Mutating a nanobody against a Sphingomonas PemK/MazF family toxin

Target, a type II toxin-antitoxin system PemK/MazF family toxin from an unclassified Sphingomonas: MPLPYHPKPGTIVFCDYSTGFRPPEMIKRRLAVTISPKLKRRNDLVTVVPLSTTAPVPTESWHVEMPEDIPEPWGPGPRWAKCDMVATVGYARLNLPHSKHPVTGARRYHQIEIDPAQVDRLRRAVAAAIGLVIEA

Starting nanobody and initial reference, numbered sequentially along the chain: QVQLQESGGGLVQPGGSLRLSCAASGSLLEIAGMGWYRQTPGNQRELVATIYESGRTNYADSLKGRFTISRENAENTVYLQMNSLKPEDTAIYYCKYSEWVNSVRFQTYWGQGTQVTVSS

Nothing here is measured: all structures and binding effects are computational predictions.

1. This design changes the binder's alanine 32 to histidine and tyrosine 52 to glutamate. Ala32 in CDR1 only grazes the target's Pro67, while Tyr52 in CDR2 rests against its Pro67, Glu68 and Asp115. Once both mutations are introduced, the predicted interaction weakens sharply, so the reference stays. No reliable pose emerges. Replacing a ring with a negative charge between two acidic residues probably hurts, though His32 may contribute.

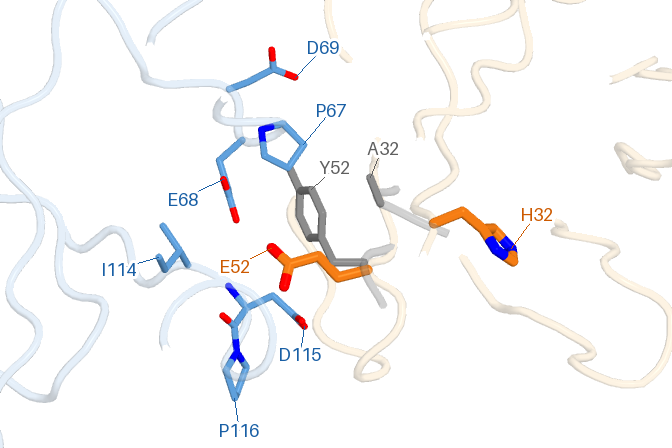
Tyrosine 52 to glutamate and alanine 32 to histidine, overlaid on the reference pose near target Pro67, Glu68 and Asp115, with old side chains gray, new ones orange and target residues blue. These views use one predicted model apiece and draw its polar contacts as dashes; the text follows the consensus of the predictions, so the two can differ.

2. In CDR3, valine 104 goes to proline and phenylalanine 106 to tyrosine. Val104 touches target Ser61, His63 and Val64 and makes a backbone-to-backbone hydrogen bond with Glu65; Phe106 lies along Glu65, Met66 and Pro67. If these mutations are applied, binding is expected to go down steeply, and neither is kept. The model cannot place the binder with confidence. Proline has no backbone NH and restricts the loop, so it may disrupt the pairing with Glu65.

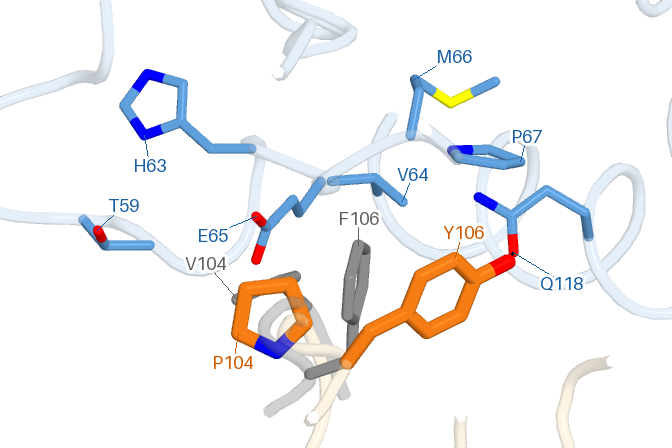
Valine 104 to proline and phenylalanine 106 to tyrosine, beside target His63 through Pro67.

3. Tyrosine 52 to threonine is paired with phenylalanine 106 to tyrosine. The two original rings share the target's Pro67, with Tyr52 also reaching Glu68 and Asp115, and Phe106 reaching Glu65 and Met66. The predicted effect on binding is strongly detrimental, and the reference stands. The binding mode becomes uncertain. Threonine is probably too short to cover Pro67, and the added hydroxyl at 106 may fit poorly, but the two effects cannot be separated.

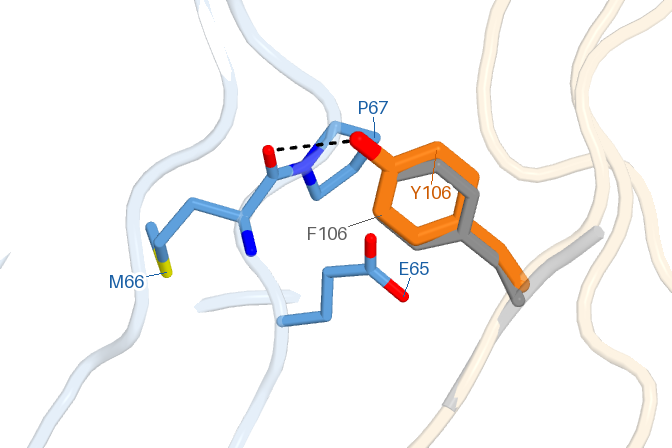
Phenylalanine 106 to tyrosine, next to target Glu65, Met66 and Pro67.

4. Here the mutations are serine 54 to phenylalanine and valine 104 to phenylalanine. Ser54 in CDR2 hydrogen bonds to target Asp115 through both backbone and side chain, and Val104 sits against Ser61, His63 and Val64. With both in place, the modelled interaction becomes far weaker, and the design is dropped. There is no dependable pose to inspect. Phenylalanine cannot replace the serine hydroxyl, and either ring could crowd its site.

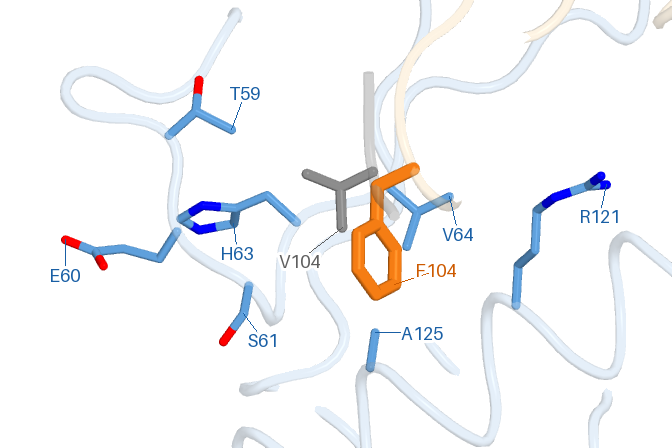
Valine 104 to phenylalanine, near target Ser61, His63 and Val64.

5. Glutamate 30 to isoleucine is tested alone. This CDR1 glutamate forms a salt bridge with Arg121, on a helix of the target. If the mutation is applied, predicted binding goes down a long way, so Glu30 stays. No convincing complex is found. Isoleucine cannot pair with arginine's charge, and with nothing else changed, the salt bridge looks important.

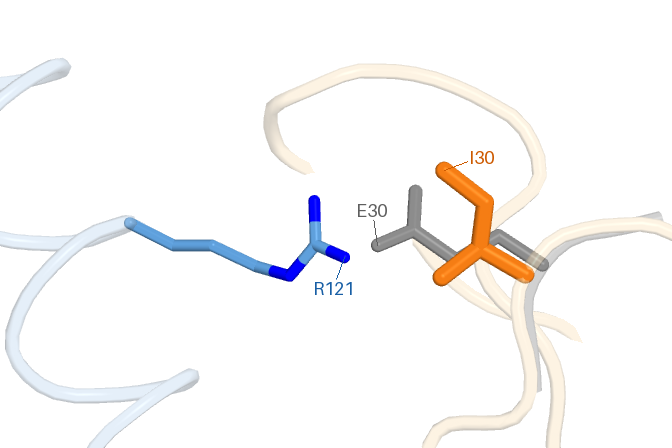
Glutamate 30 to isoleucine, opposite target Arg121.

6. This design takes serine 54 to aspartate and arginine 56 to lysine, both in CDR2. Ser54 bonds to target Asp115, while Arg56 touches Asp115, forms a salt bridge with Glu113 and sits near the like-charged Lys8. The computed effect is very unfavorable, and both mutations are discarded. The pose is unresolved. Lysine preserves the positive charge, so the likelier problem is Asp54 repelling the target's Asp115.

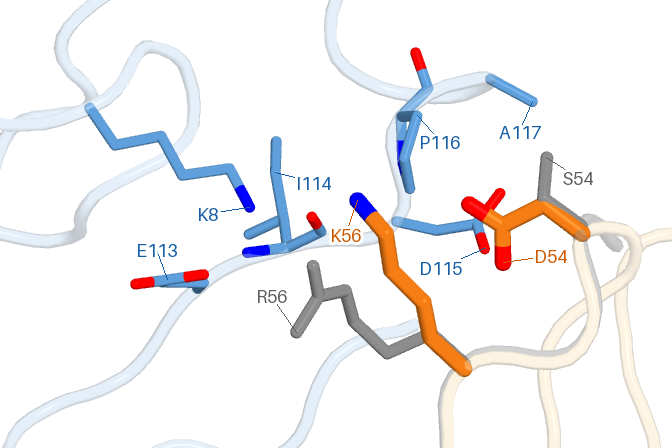
Arginine 56 to lysine and serine 54 to aspartate, overlaid on the reference pose near target Lys8, Glu113 and Asp115.

7. In CDR3, serine 103 becomes alanine and phenylalanine 106 becomes methionine. Ser103 bonds to target Arg121 through its backbone, and Phe106 covers Glu65 through Pro67. Once the pair is introduced, the predicted interaction strengthens, and this becomes the reference. Ala103 keeps the Arg121 bond, which needs no hydroxyl. Met106 still touches Glu65 and Pro67 and adds a backbone hydrogen bond to Glu65, perhaps because a flexible side chain lets the loop settle. Elsewhere, the binder's Leu47 leaves target Asp69, and its Arg56 loses both the Glu113 salt bridge and the proximity to Lys8. Neither mutation can be credited alone.

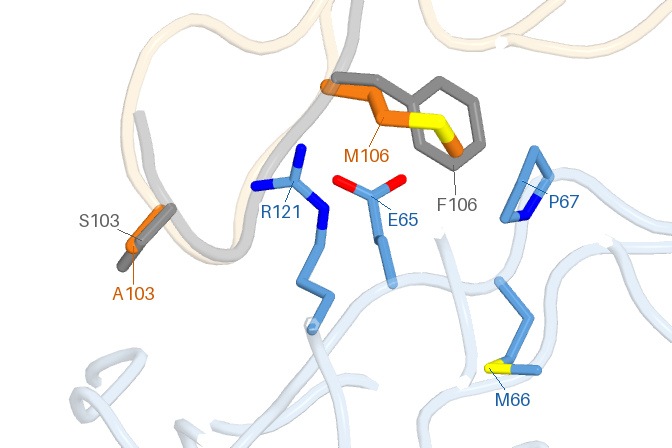
Phenylalanine 106 to methionine and serine 103 to alanine, with target Glu65, Met66, Pro67 and Arg121.

8. Alanine 32 to phenylalanine comes with valine 104 to tyrosine. Ala32 lightly brushes target Pro67, and Val104 lies against Ser61, His63 and Val64. If both are applied, binding is expected to fall sharply, so the reference remains design 7. The model settles on no trustworthy arrangement. As in design 4, a ring at 104 may be too bulky, although Phe32 could also crowd the interface.

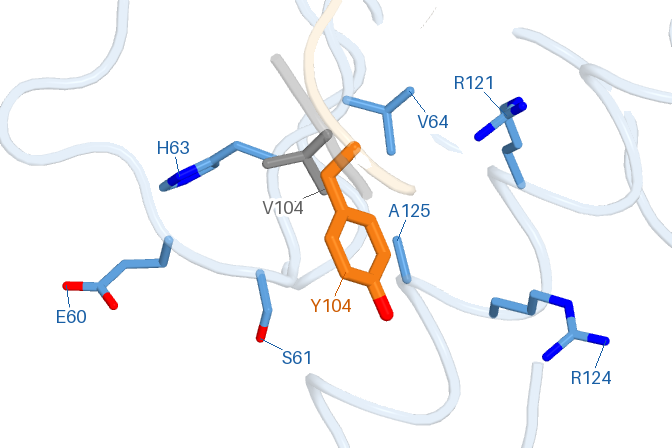
Valine 104 to tyrosine, near target Ser61, His63 and Val64.

9. Serine 54 to asparagine is the only mutation. In the current reference, Ser54 bonds to target Asp115 and also to the backbone of Ala117. The predicted effect on binding is severely detrimental, and serine is retained. The binder's placement is no longer clear. Asparagine is polar and uncharged too, which suggests that the site depends on the short reach and geometry of a hydroxyl.

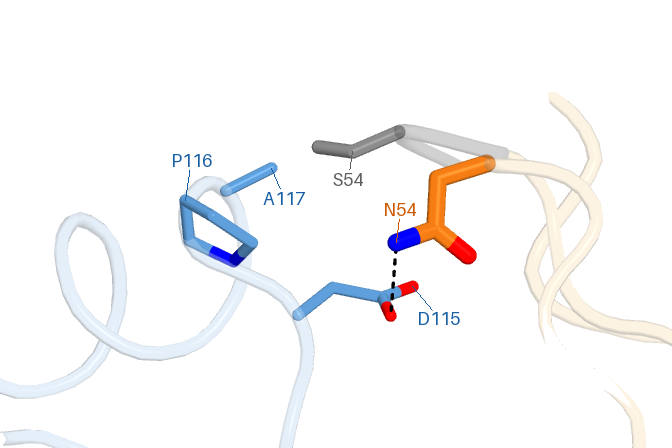
Serine 54 to asparagine, beside target Asp115, Pro116 and Ala117.

10. This design combines asparagine 58 to arginine with valine 104 to asparagine. Asn58 in CDR2 hardly reaches target Asp69, while Val104 makes nonpolar contact with Ser61, His63 and Val64. Once these are introduced, the modelled interaction strengthens, and both carry forward into a new reference. Arg58 hydrogen bonds to the Asp69 backbone. Asn104 bonds to the backbones of Ser61 and His63 and preserves the Glu65 pairing. Both plausibly help by satisfying exposed backbone groups, though their shares are unknown. The binder's Arg56 also regains its salt bridge with Glu113, while its Ser54 loses the Ala117 bond and its Glu53 comes near the like-charged Asp115.

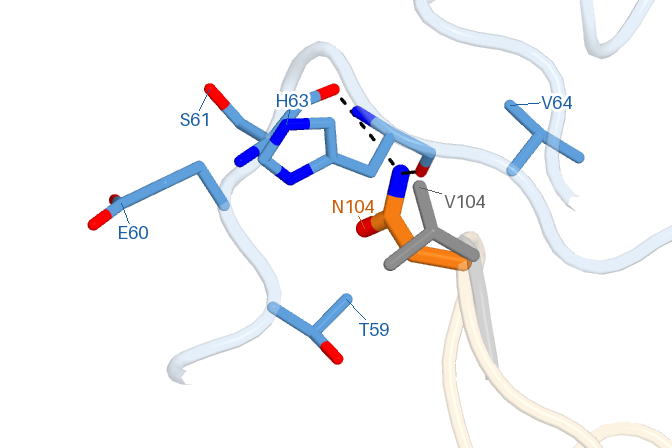
Valine 104 to asparagine, among target Thr59, Ser61, His63 and Val64.

11. Arginine 56 to serine is made on its own. Arg56 holds target Glu113 through a salt bridge and a backbone bond, but also lies near the positive Lys8. If this mutation is applied, predicted binding goes up, making this the reference. Ser56 hydrogen bonds to target Asp115, and the binder's Ser54 recovers its bond to Ala117. A second hydroxyl on Asp115 and relief from Lys8 apparently outweigh the lost salt bridge.

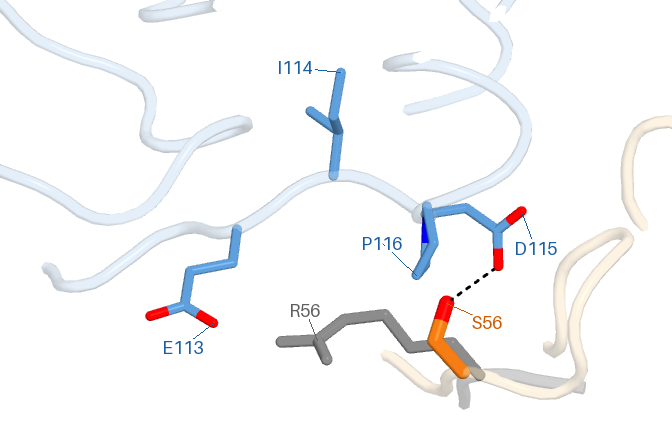
Arginine 56 to serine, near target Glu113 and Asp115.

12. Serine 54 to asparagine is now paired with arginine 58 to alanine. Ser54 bonds to target Asp115 and Ala117, and Arg58 to the Asp69 backbone. The computed effect is strongly negative, so design 11 remains the reference. No credible pose results. Asn54 was enough to do this in design 9, so little can be concluded about Ala58.

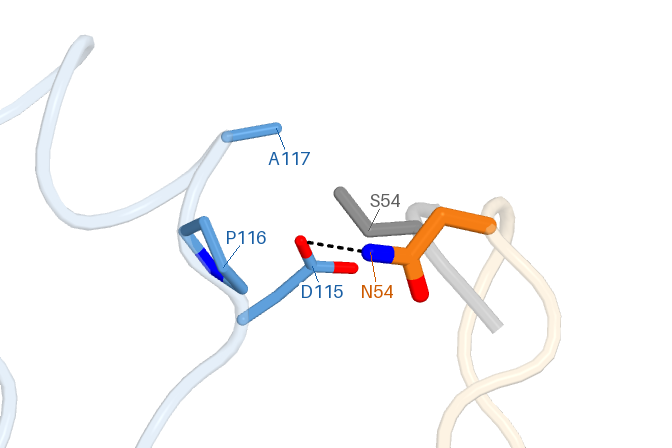
Serine 54 to asparagine, with target Asp115, Pro116 and Ala117.

13. The mutations are tyrosine 52 to phenylalanine and serine 54 to tryptophan. Tyr52 spans target Pro67, Glu68 and Asp115, and Ser54 bonds to Asp115 and Ala117. Once both are introduced, the predicted interaction weakens greatly, and neither is kept. Phe52 stays against Pro67 and Glu68 but loses Asp115. Trp54 leans on Asp115 and Ala117 without any of serine's hydrogen bonds. Nonpolar contact seems a poor substitute around this aspartate.

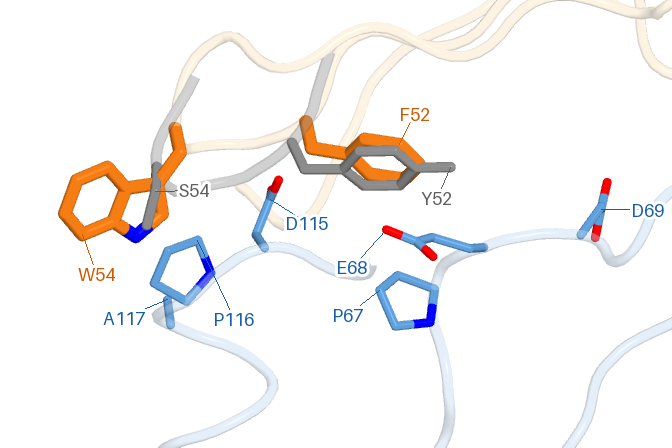
Tyrosine 52 to phenylalanine and serine 54 to tryptophan, near target Pro67, Glu68, Asp115 and Ala117.

14. In CDR3, tryptophan 100 goes to lysine and alanine 103 to arginine. Trp100 nestles against target Val64, Pro67, Gln118 and Arg121, and Ala103 has a backbone bond to Arg121. If the pair is applied, binding is expected to drop heavily, leaving the reference unchanged. Lys100 touches only Arg121, and Arg103 keeps the backbone bond but approaches the target's Arg124. The binder's Lys96 gains a salt bridge with Asp69, but its Glu30 loses Arg121 and its Ser54 loses Ala117. Removing a broad ring and adding positive charge beside two arginines probably both cost something.

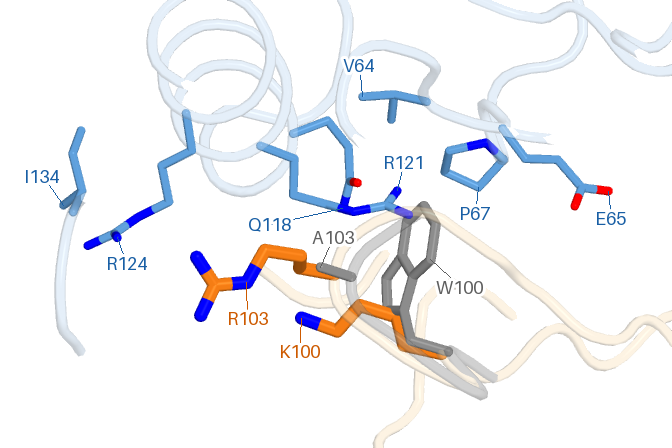
Tryptophan 100 to lysine and alanine 103 to arginine, with target Val64, Pro67, Gln118, Arg121 and Arg124.

15. Tyrosine 52 to threonine accompanies serine 54 to glycine. Both original residues contact target Asp115, with Tyr52 also covering Pro67 and Glu68, and Ser54 bonding to Ala117. The predicted effect on binding is highly detrimental, and the design is set aside. Thr52 hydrogen bonds to Asp115 but leaves Pro67 and Glu68, and Gly54 retains only the backbone bond to Asp115. The binder's Glu53 also loses Ala117 and its salt bridge with Arg121. The smaller side chains likely leave CDR2 poorly seated.

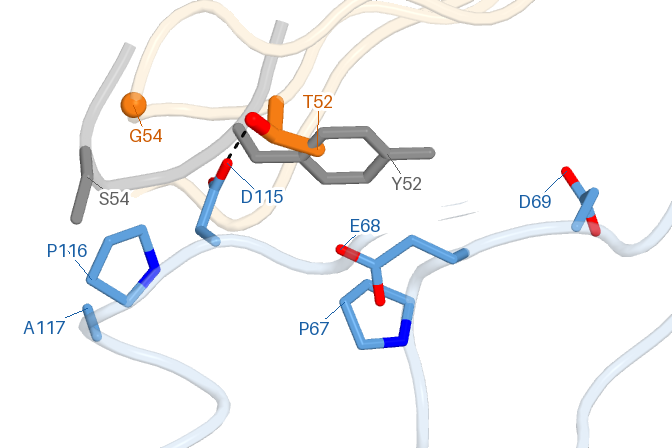
Tyrosine 52 to threonine and serine 54 to glycine, near target Pro67, Glu68, Asp115 and Ala117.

16. This design changes arginine 58 to tyrosine and alanine 103 to leucine. Arg58 bonds to the backbone of target Asp69, and the Ala103 backbone bonds to Arg121. With these introduced, the modelled interaction weakens substantially, and the reference holds. Tyr58 trades the Asp69 bond for contact with Pro71, while Leu103 keeps the Arg121 bond. The binder's Leu47 and Thr50 pick up Asp69, but its Tyr37 loses a hydrogen bond there, Tyr52 leaves Glu68 and Trp100 leaves Pro67. The interface may have shifted, though the contacts do not show which mutation is responsible.

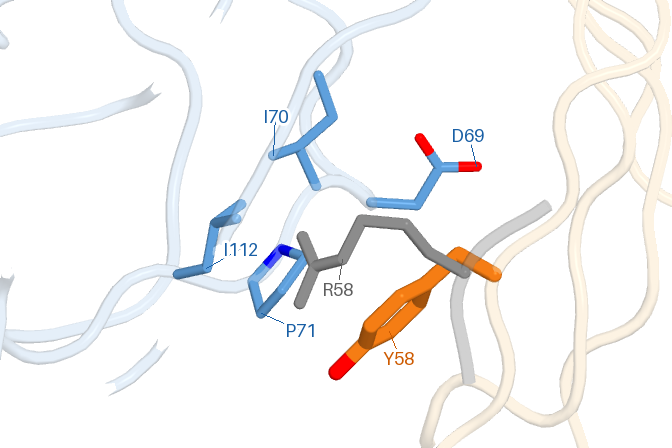
Arginine 58 to tyrosine, near target Asp69, Ile70 and Pro71.

The best overall is design 11, predicted to bind far better than the start, with a confidently modelled interface. It carries serine 103 to alanine, phenylalanine 106 to methionine, asparagine 58 to arginine, valine 104 to asparagine and arginine 56 to serine.

Its sequence: QVQLQESGGGLVQPGGSLRLSCAASGSLLEIAGMGWYRQTPGNQRELVATIYESGSTRYADSLKGRFTISRENAENTVYLQMNSLKPEDTAIYYCKYSEWVNANRMQTYWGQGTQVTVSS

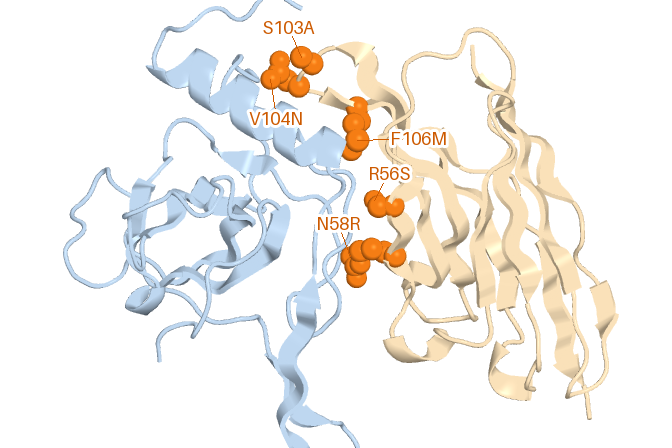
The whole final complex, with the target pale blue, the binder pale orange and side chains that differ from the start as orange spheres.

For this target, the predictions favor small hydroxyl side chains at binder positions 54 and 56 to engage Asp115, and glutamates at 30 and 53 to pair with Arg121. They favor keeping the rings of binder Tyr52 and Trp100 against the target's Pro67, with Tyr37 and Arg58 hydrogen bonding to its Asp69. Along the target's Ser61 to Pro67 stretch, they favor a CDR3 that bonds to Glu65 through its backbone, with small Ala103, compact polar Asn104 and flexible Met106.

The clearest things to avoid, each supported by a single mutation, are replacing binder Ser54 and removing the charge of Glu30. On the weaker evidence of paired mutations, the predictions also disfavor acids at 52 or 54, large residues at 32 or 103, proline or aromatics at 104, tyrosine at 58 or 106, and extra positive charge facing the target's Arg121 and Arg124.